The target is a bacterial uroporphyrinogen decarboxylase (URO-D) domain-containing protein.

Target sequence: MSCRLRGLETFCTDLLLDPVASERLADVIFDYKWAYWEQLLDVFGREQLVVAEADDFGSDSSLLISPELVRTIYLPRWRKLFDLIKNKNPDAKIFFHSCGAIRPIIADLIACGVDILNPVQYTASGMQLENLKRDFGTDLVFWGGGIDTKRILPFGTPGEVRDEVRRVIDIMAPGGGFVFAAVHNIQADVPVANLEALLLALEEYGVY

Starting minibinder: MEESILDRLRRGPDGRVLVDLVIGESLAAALSKKFPRFKLLPVPDDDGFFVSLRDRLEAVISTFDDAN

The two are predicted to dock like this:
């Protein structure tokens, strides 16, 4: 499932440099998403529901497309879809995945109805955890931001891993609305000792 | 004491950080016995696989309940 979606997302990225083609492709994608959720929500009763959706707007350093294009093409379509979902199930919550340097659009995502932001890539430009918590901590649940999986976790010392886990917890945990998750999946390039240090730090510092 | 999923995530359990640990299966196999209180969600060691949000949410919610 995810591999097919990722292939389509790569193709969409190549088309994002043409506004007319971008809008046509967005319409195709959102027509599919609309039909999917419309049908699925008719099958589900009124239950506590978390809807997971994704759109990768950011690179490590910046948005992949201008904030204006995001706001004029993609966010109106996301807003319409999230309105469908919440109109059919008012208790539904939106889990939204978007990697990278997305700080410029986080307020717009909240306004669209996003409840939970993932993965909170705090190593990306403008994504400092202190600022995100201060600016959006009462509007979002942050699901992620727990630890960098590109540098510290695979290549740091166990002590550096422990210190980073403590730092992240000290920033993000107060007041709640934080789920500690690695920014990306933890893979076999991570030394066992560093994963042990992560788990020990969560046991030691994850109590408040 | 019925509480929405979002309210549980916003408030968190008293005194504990919520944790979502999706880990390559080799590492999960190495450490699951040493840390039985953590719900280590294994994925293939190769890149690109997702654990369903339902399974991840269930693991996070069990932190509240100490359901072991």

Every structure and every effect on binding here is a computer prediction, not a measurement.

## Trial 1: Positions 17, 24 and 50

The binder receives Val17→Ala/Gly24→Ile/Phe50→Asp. Val17 nestles among target Ile169, Phe178, Gly206 and Tyr208, Gly24 makes a backbone hydrogen bond with target Ile186, and Phe50 has no lasting contact.

The variant is predicted to bind far worse than the starting design, which remains the baseline. No reliable complex emerges. Alanine may underfill the hydrophobic pocket, or isoleucine may crowd the backbone pairing.

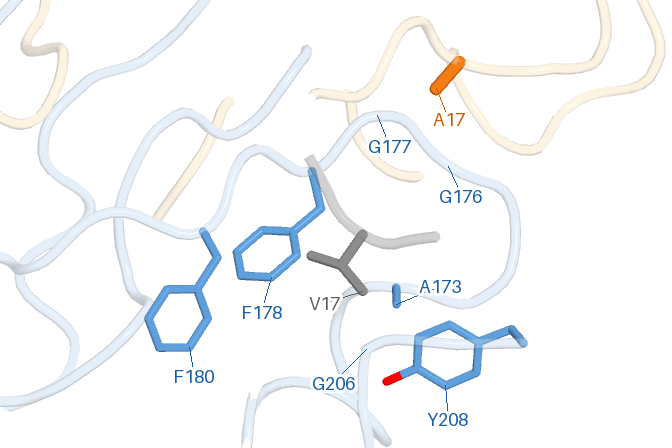
Val17→Ala overlaid on the baseline pose near target Phe178, Gly206 and Tyr208, with the old side chain gray, the new one orange and target residues blue. In every panel, a dashed line is a polar contact in that particular model; a bond that most other predictions lack is treated as absent in the text.

## Trial 2: Positions 6, 20 and 60

Next comes Leu6→Glu/Asp20→Leu/Val60→Leu. Leu6 lies against target Lys93, Asp115 and Val141. Asp20 hydrogen-bonds to target Trp143, which Val60 also touches.

Predicted binding is essentially unchanged, so the baseline stays. Glu6 forms a salt bridge with target Lys93 but sits near the like-charged Asp115, and the effects may cancel. Both new leucines touch target Trp143, apparently making the lost hydrogen bond affordable.

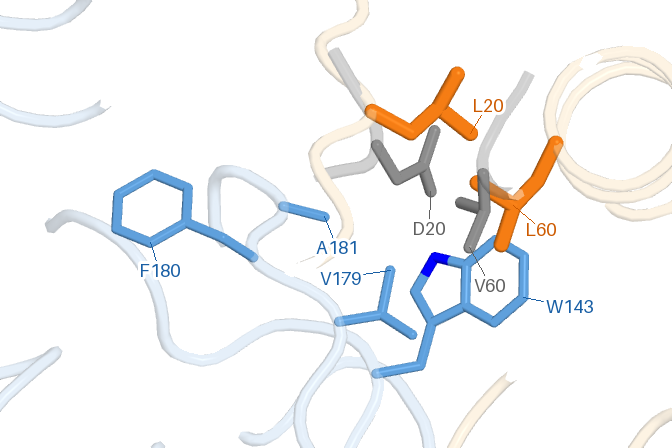
Asp20→Leu/Val60→Leu beside target Trp143 and Val179.

## Trial 3: Positions 5, 27 and 53

Ile5→Val/Leu27→Glu/Leu53→Phe alters a residue in each binder helix. On the target, Ile5 meets Gln48 and Val50; Leu27 meets Ala188, Val192 and Leu195; and Leu53 meets Ala52 and Phe95.

This scores level with the baseline and is not kept. Val5 retains only target Gln48, Glu27 only Leu195, and Phe53 makes no regular contact. The contacts don't explain why these losses cost so little.

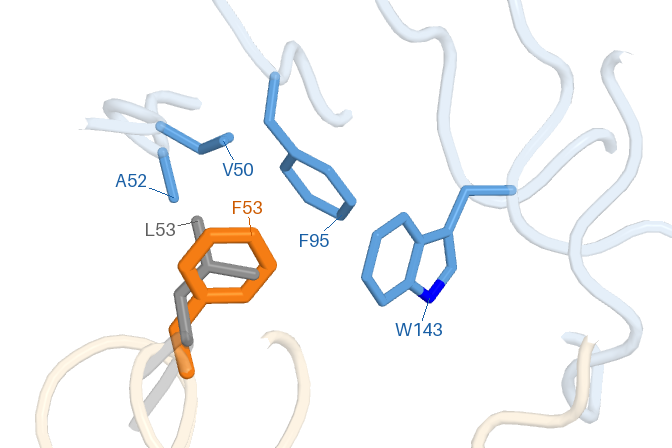
Leu53→Phe near target Ala52 and Phe95.

## Trial 4: Positions 2, 58 and 67

In Glu2→Arg/Glu58→Asp/Ala67→Asp, only Glu2 starts in touch with the target, grazing Gln48.

The calculation shows no preference, and the baseline holds. Arg2 still just brushes target Gln48 and neither aspartate engages, so these positions are probably too peripheral to matter.

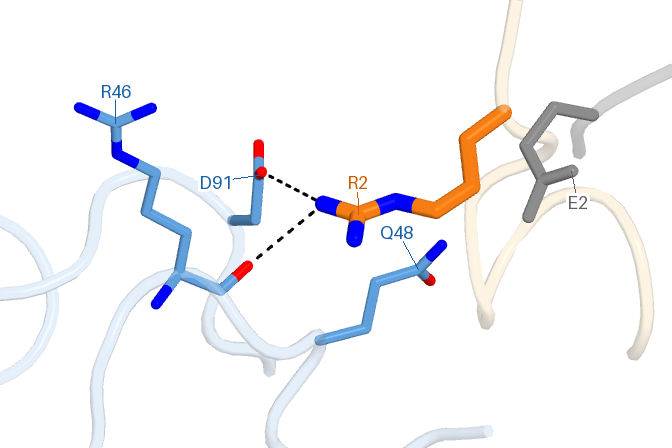
Glu2→Arg near target Arg46, Gln48 and Asp91.

## Trial 5: Positions 21, 44 and 49

The substitutions are Leu21→Met/Pro44→Ala/Phe49→Tyr. Leu21 skims target Leu199 and Leu202, Pro44 skims Gln187, and Phe49's backbone hydrogen-bonds to target Asn185.

Binding is predicted to stay about the same, and nothing carries forward. Met21 settles against target Leu198 and Leu199, and Tyr49 hydrogen-bonds to the backbone of target Ile186. Binder Val22 and Gly24 lose their own bonds to that backbone, perhaps offsetting the gains.

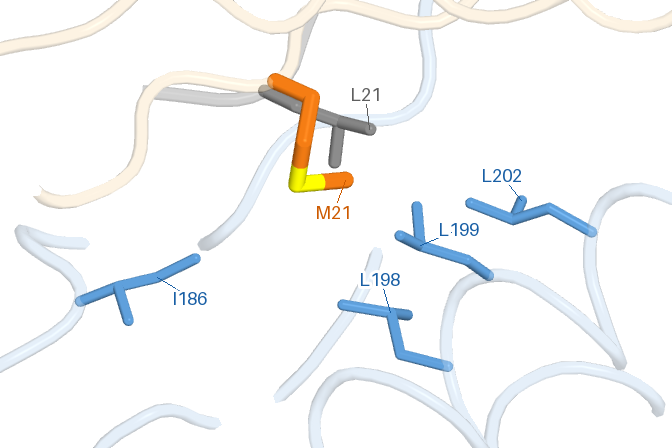
Leu21→Met beside target Leu198, Leu199 and Leu202.

## Trial 6: Positions 17, 34 and 57

Val17→Ala returns in Val17→Ala/Lys34→Phe/Leu57→Ala. Val17 occupies the pocket by target Phe178, Lys34 forms a salt bridge with target Glu196, and Leu57 rests on target Val50 and Trp143.

The variant scores far below the baseline and is dropped, with no dependable pose. Suspicion of Ala17 grows, although removing the salt bridge or trimming Leu57 could also be responsible.

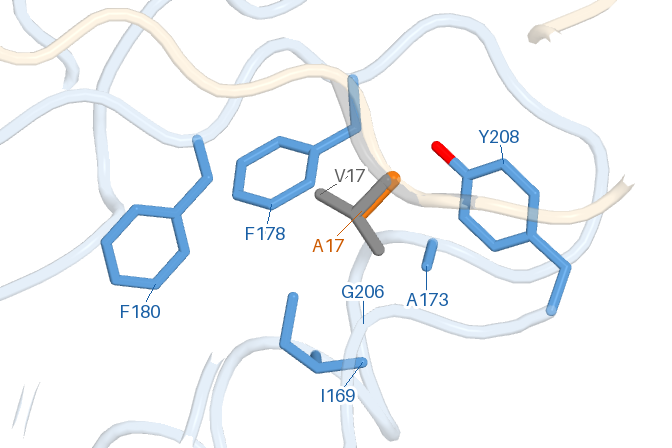
Val17→Ala among target Ile169, Phe178 and Tyr208.

## Trial 7: Positions 6, 31 and 34

This trial tests Leu6→Gln/Leu31→Phe/Lys34→Arg. Leu6 touches target Lys93, Asp115 and Val141. Leu31 lies along the target helix at Val192, Leu195, Glu196 and Leu199, where Lys34 pairs with Glu196.

The prediction hardly moves, leaving the baseline in place. Gln6 holds only target Lys93, but Phe31 keeps leucine's partners and Arg34 keeps the salt bridge. Preserving hydrophobicity and charge along this helix seems sufficient.

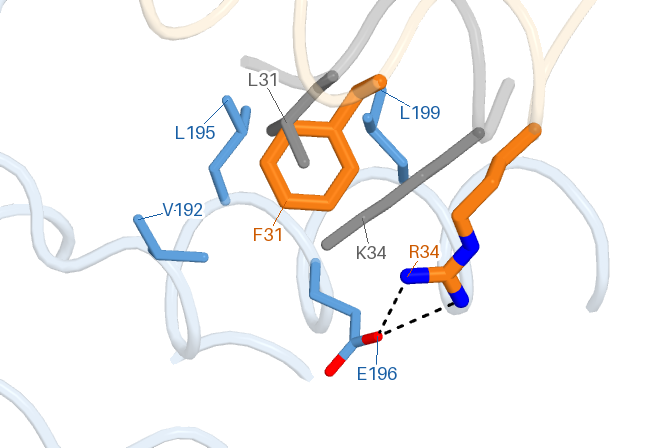
Leu31→Phe/Lys34→Arg against target Val192, Leu195, Glu196 and Leu199.

## Trial 8: Positions 11, 45 and 53

Here the binder takes Arg11→Asn/Asp45→Asn/Leu53→Lys. Arg11 grazes target Gly176, Asp45 grazes Gln187 and Ala188, and Leu53 contacts Ala52 and Phe95.

The calculation rates it on a par with the baseline, which stands. The pose shifts, Asn11 brushes target Tyr208, and Asn45 and Lys53 find no stable partner. As in trial 3, Leu53's packing looks dispensable.

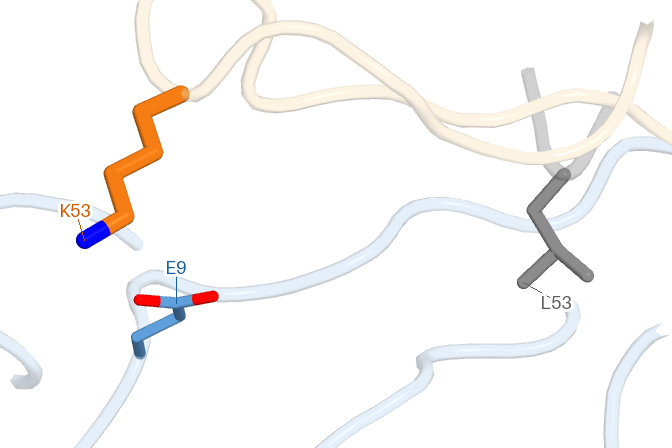
Leu53→Lys near target Glu9, with the baseline binder overlaid on the new pose.

## Trial 9: Positions 18, 19 and 50

Leu18→Val/Val19→Ile/Phe50→Tyr follows. Leu18 touches target Val179 and pairs with the backbone of Phe180, Val19 touches target Leu202, and Phe50 is unengaged.

Predicted binding neither rises nor falls appreciably, and the baseline is retained. Val18 and Ile19 keep the same contacts, while Tyr50 adds none. Branched hydrophobic residues suit extended backbones, which may explain the easy exchange.

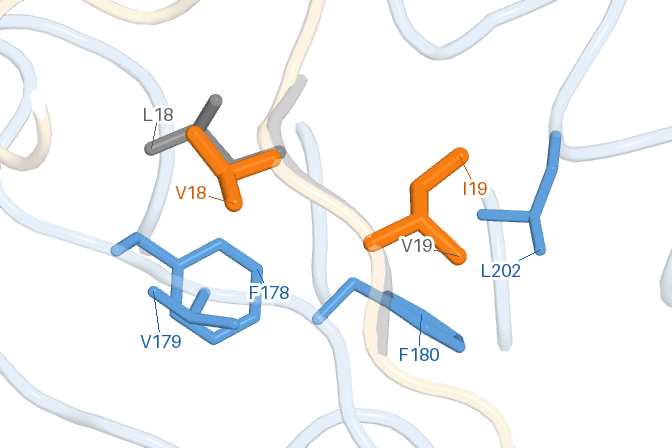
Leu18→Val/Val19→Ile beside target Val179, Phe180 and Leu202.

## Trial 10: Positions 31, 38 and 46

Leu31→Ile/Phe38→Glu/Asp46→Tyr comes next. Leu31 spans target Val192 to Leu199, Phe38 covers target Leu199, Leu202 and Glu203, and Asp46 skims Gln187.

The set is strongly disfavored by the calculation and is discarded. Without a trustworthy pose, the cause is uncertain. Glu38 is a plausible culprit, since it would put a negative charge beside the target's leucines and acidic Glu203.

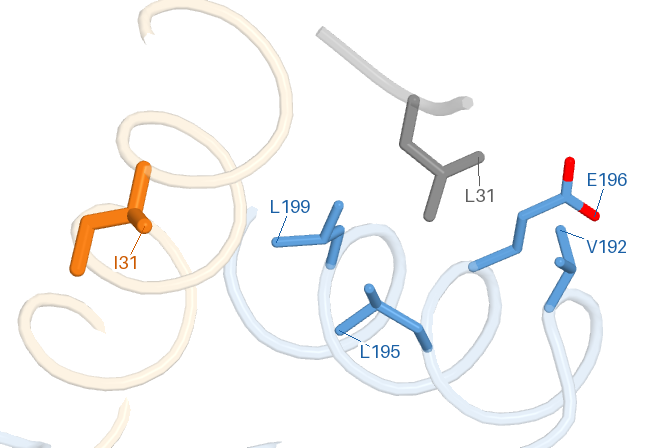
Leu31→Ile overlaid on the baseline pose near target Val192, Leu195 and Leu199.

## Trial 11: Positions 47, 48 and 50

Asp47→Ser/Gly48→Asp/Phe50→Gln changes residues around the start of the binder's third helix, none in steady contact with the target.

Together they are predicted to boost binding, and this becomes the baseline. The backbones of binder Ser47 and Asp46 now hydrogen-bond to target Gln187, Gln50 grazes target Arg4, and Asp48 stays free. The loop may sit more comfortably, though no single substitution can be credited.

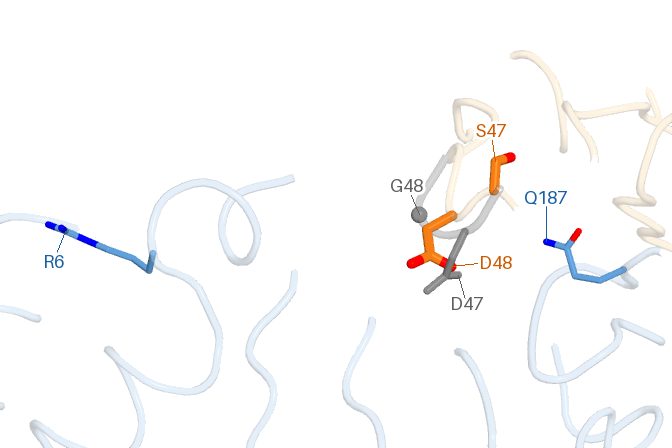
Asp47→Ser/Gly48→Asp near target Arg6 and Gln187.

## Trial 12: Positions 20, 23 and 58

The new baseline receives Asp20→Asn/Ile23→Val/Glu58→Asp. Asp20 hydrogen-bonds to target Trp143 and the backbone of Phe180, Ile23 touches target Ile186 and Leu195, and Glu58 makes no lasting contact.

The variant scores above the baseline and replaces it. Asn20 keeps both bonds, Val23 retains only target Ile186, and Asp58 remains unengaged. Binder Leu21 and Leu40 gain packing on target Phe180 and Leu199, respectively. Shedding a charge while keeping the hydrogen bond may help in these hydrophobic surroundings.

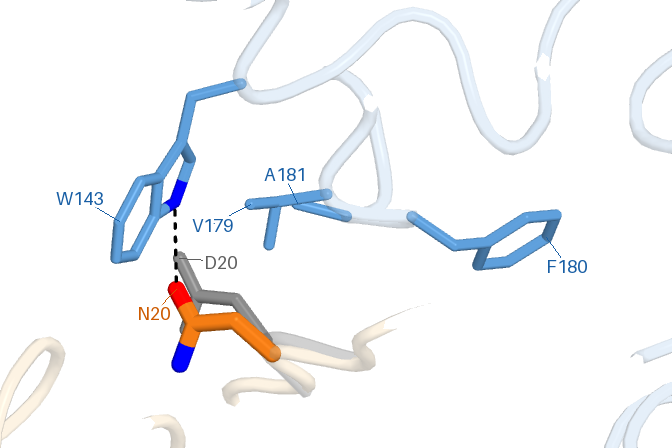
Asp20→Asn beside target Trp143, Phe180 and Ala181.

## Trial 13: Positions 20, 22 and 38

Now the substitutions are Asn20→Trp/Val22→Ser/Phe38→Lys. Asn20 bonds to target Trp143, Val22 leans on target Asn185, and Phe38 covers target Leu199, Leu202 and Glu203.

They are predicted to diminish binding sharply and are not adopted. Trp20 touches target Trp143 without the hydrogen bond, Ser22 bonds to target Asn185, and Lys38 disengages. Because Leu20 gave up that same bond without apparent cost, the loss of Phe38's packing or tryptophan's bulk is a likelier cause.

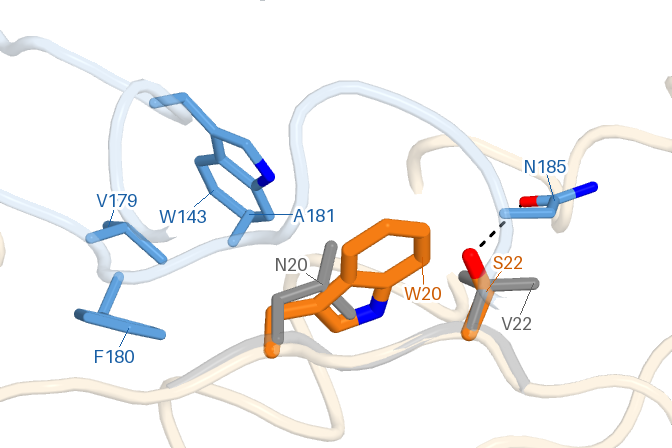
Asn20→Trp/Val22→Ser near target Trp143, Phe180 and Asn185.

## Trial 14: Positions 9, 19 and 34

In Leu9→Glu/Val19→Ile/Lys34→Trp, the original Leu9 sits on target Val141 and Trp143, Val19 on Leu202, and Lys34 pairs with target Glu196.

Much worse binding is predicted, with no convincing complex, so the baseline stays. Ile19 was tolerated in trial 9, which points toward the charge Glu9 brings to a hydrophobic patch, or the salt bridge that Trp34 cannot form.

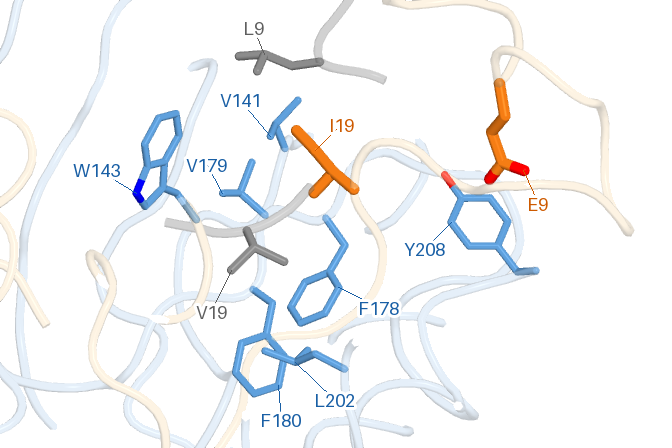
Val19→Ile/Leu9→Glu overlaid on the baseline pose near target Val141, Trp143 and Leu202.

## Trial 15: Positions 3, 22 and 24

This trial introduces Glu3→Arg/Val22→Asn/Gly24→Ala. Glu3 grazes target Gln48. Val22 touches target Asn185 and, like Gly24, pairs with the backbone of target Ile186.

The combination is favored by the calculation and becomes the baseline. Arg3's backbone bonds to target Gln48, the Ile186 pairing survives, and Ala24 adds contact with target Gln187 and Ala188. A methyl group may fit where trial 1's isoleucine was too large, though neither was tested alone.

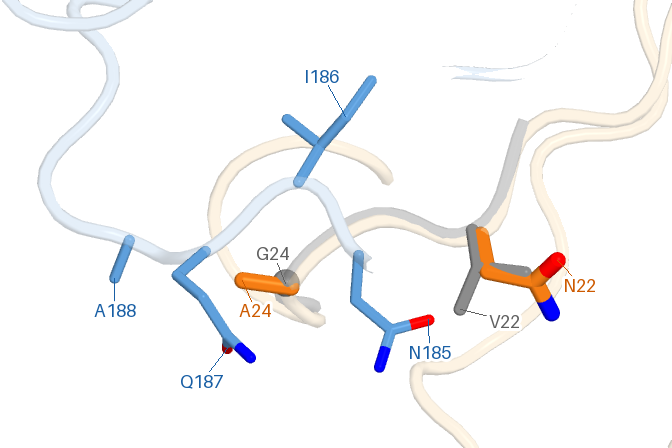
Gly24→Ala/Val22→Asn along target Asn185, Ile186, Gln187 and Ala188.

## Trial 16: Positions 26, 53 and 60

Ser26→Val/Leu53→Tyr/Val60→Phe enlarges each side chain. Ser26 skims target Ala188, Leu53 now touches Val50, Ala52 and Phe95, and Val60 touches Trp143.

The result scores far below the baseline and is set aside. Val26 still skims target Ala188, Tyr53 keeps only Phe95, and Phe60 reaches Val50 and Trp143. Binder Val17 loses target Ile169. Position 53 tolerated phenylalanine and lysine earlier, so Phe60, or the two rings together, may be crowding the interface.

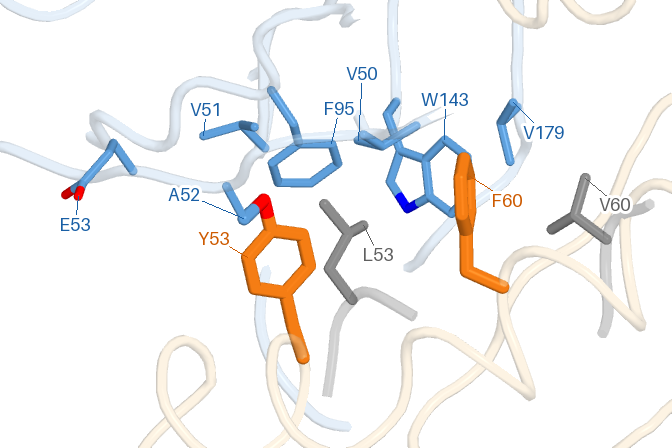
Leu53→Tyr/Val60→Phe against target Val50, Phe95 and Trp143.

## What the target wants

The best design carries the substitutions from trials 11, 12 and 15. Its modelled interface is confident, and it is predicted to bind far better than the start.

Final sequence: MERSILDRLRRGPDGRVLVNLNVAESLAAALSKKFPRFKLLPVPDDSDFQVSLRDRLDAVISTFDDAN

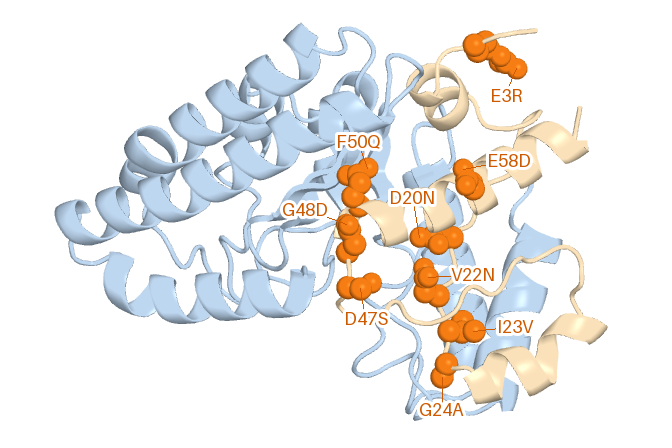
The final complex, with the target pale blue, the binder pale orange and side chains that differ from the start as orange spheres.

The predictions favor an extended binder segment, positions 17 to 24, whose backbone pairs with target Gly206, Phe180 and Ile186. Within it they favor valine at 17, branched hydrophobics at 18 and 19, asparagine at 20 facing target Trp143, and a small residue such as alanine at 24.

On either side, they favor leucine at binder 9 and 57 and a medium aliphatic residue at 60, all against target Trp143. The target helix from Val192 to Glu203 suits leucine or phenylalanine at binder 31, phenylalanine at 38, and a positive charge at 34 for Glu196. Gln50 also joins the final interface, bonding to the backbone of target Val50 and Ala52. Binder positions 6 and 53 appear more forgiving.

The calculations argue against shrinking Val17, placing charges at binder 9 or 38, putting aromatics at 20, 34 or 60, and adding bulk at 24. Every substitution was tested alongside others, so each preference remains an inference.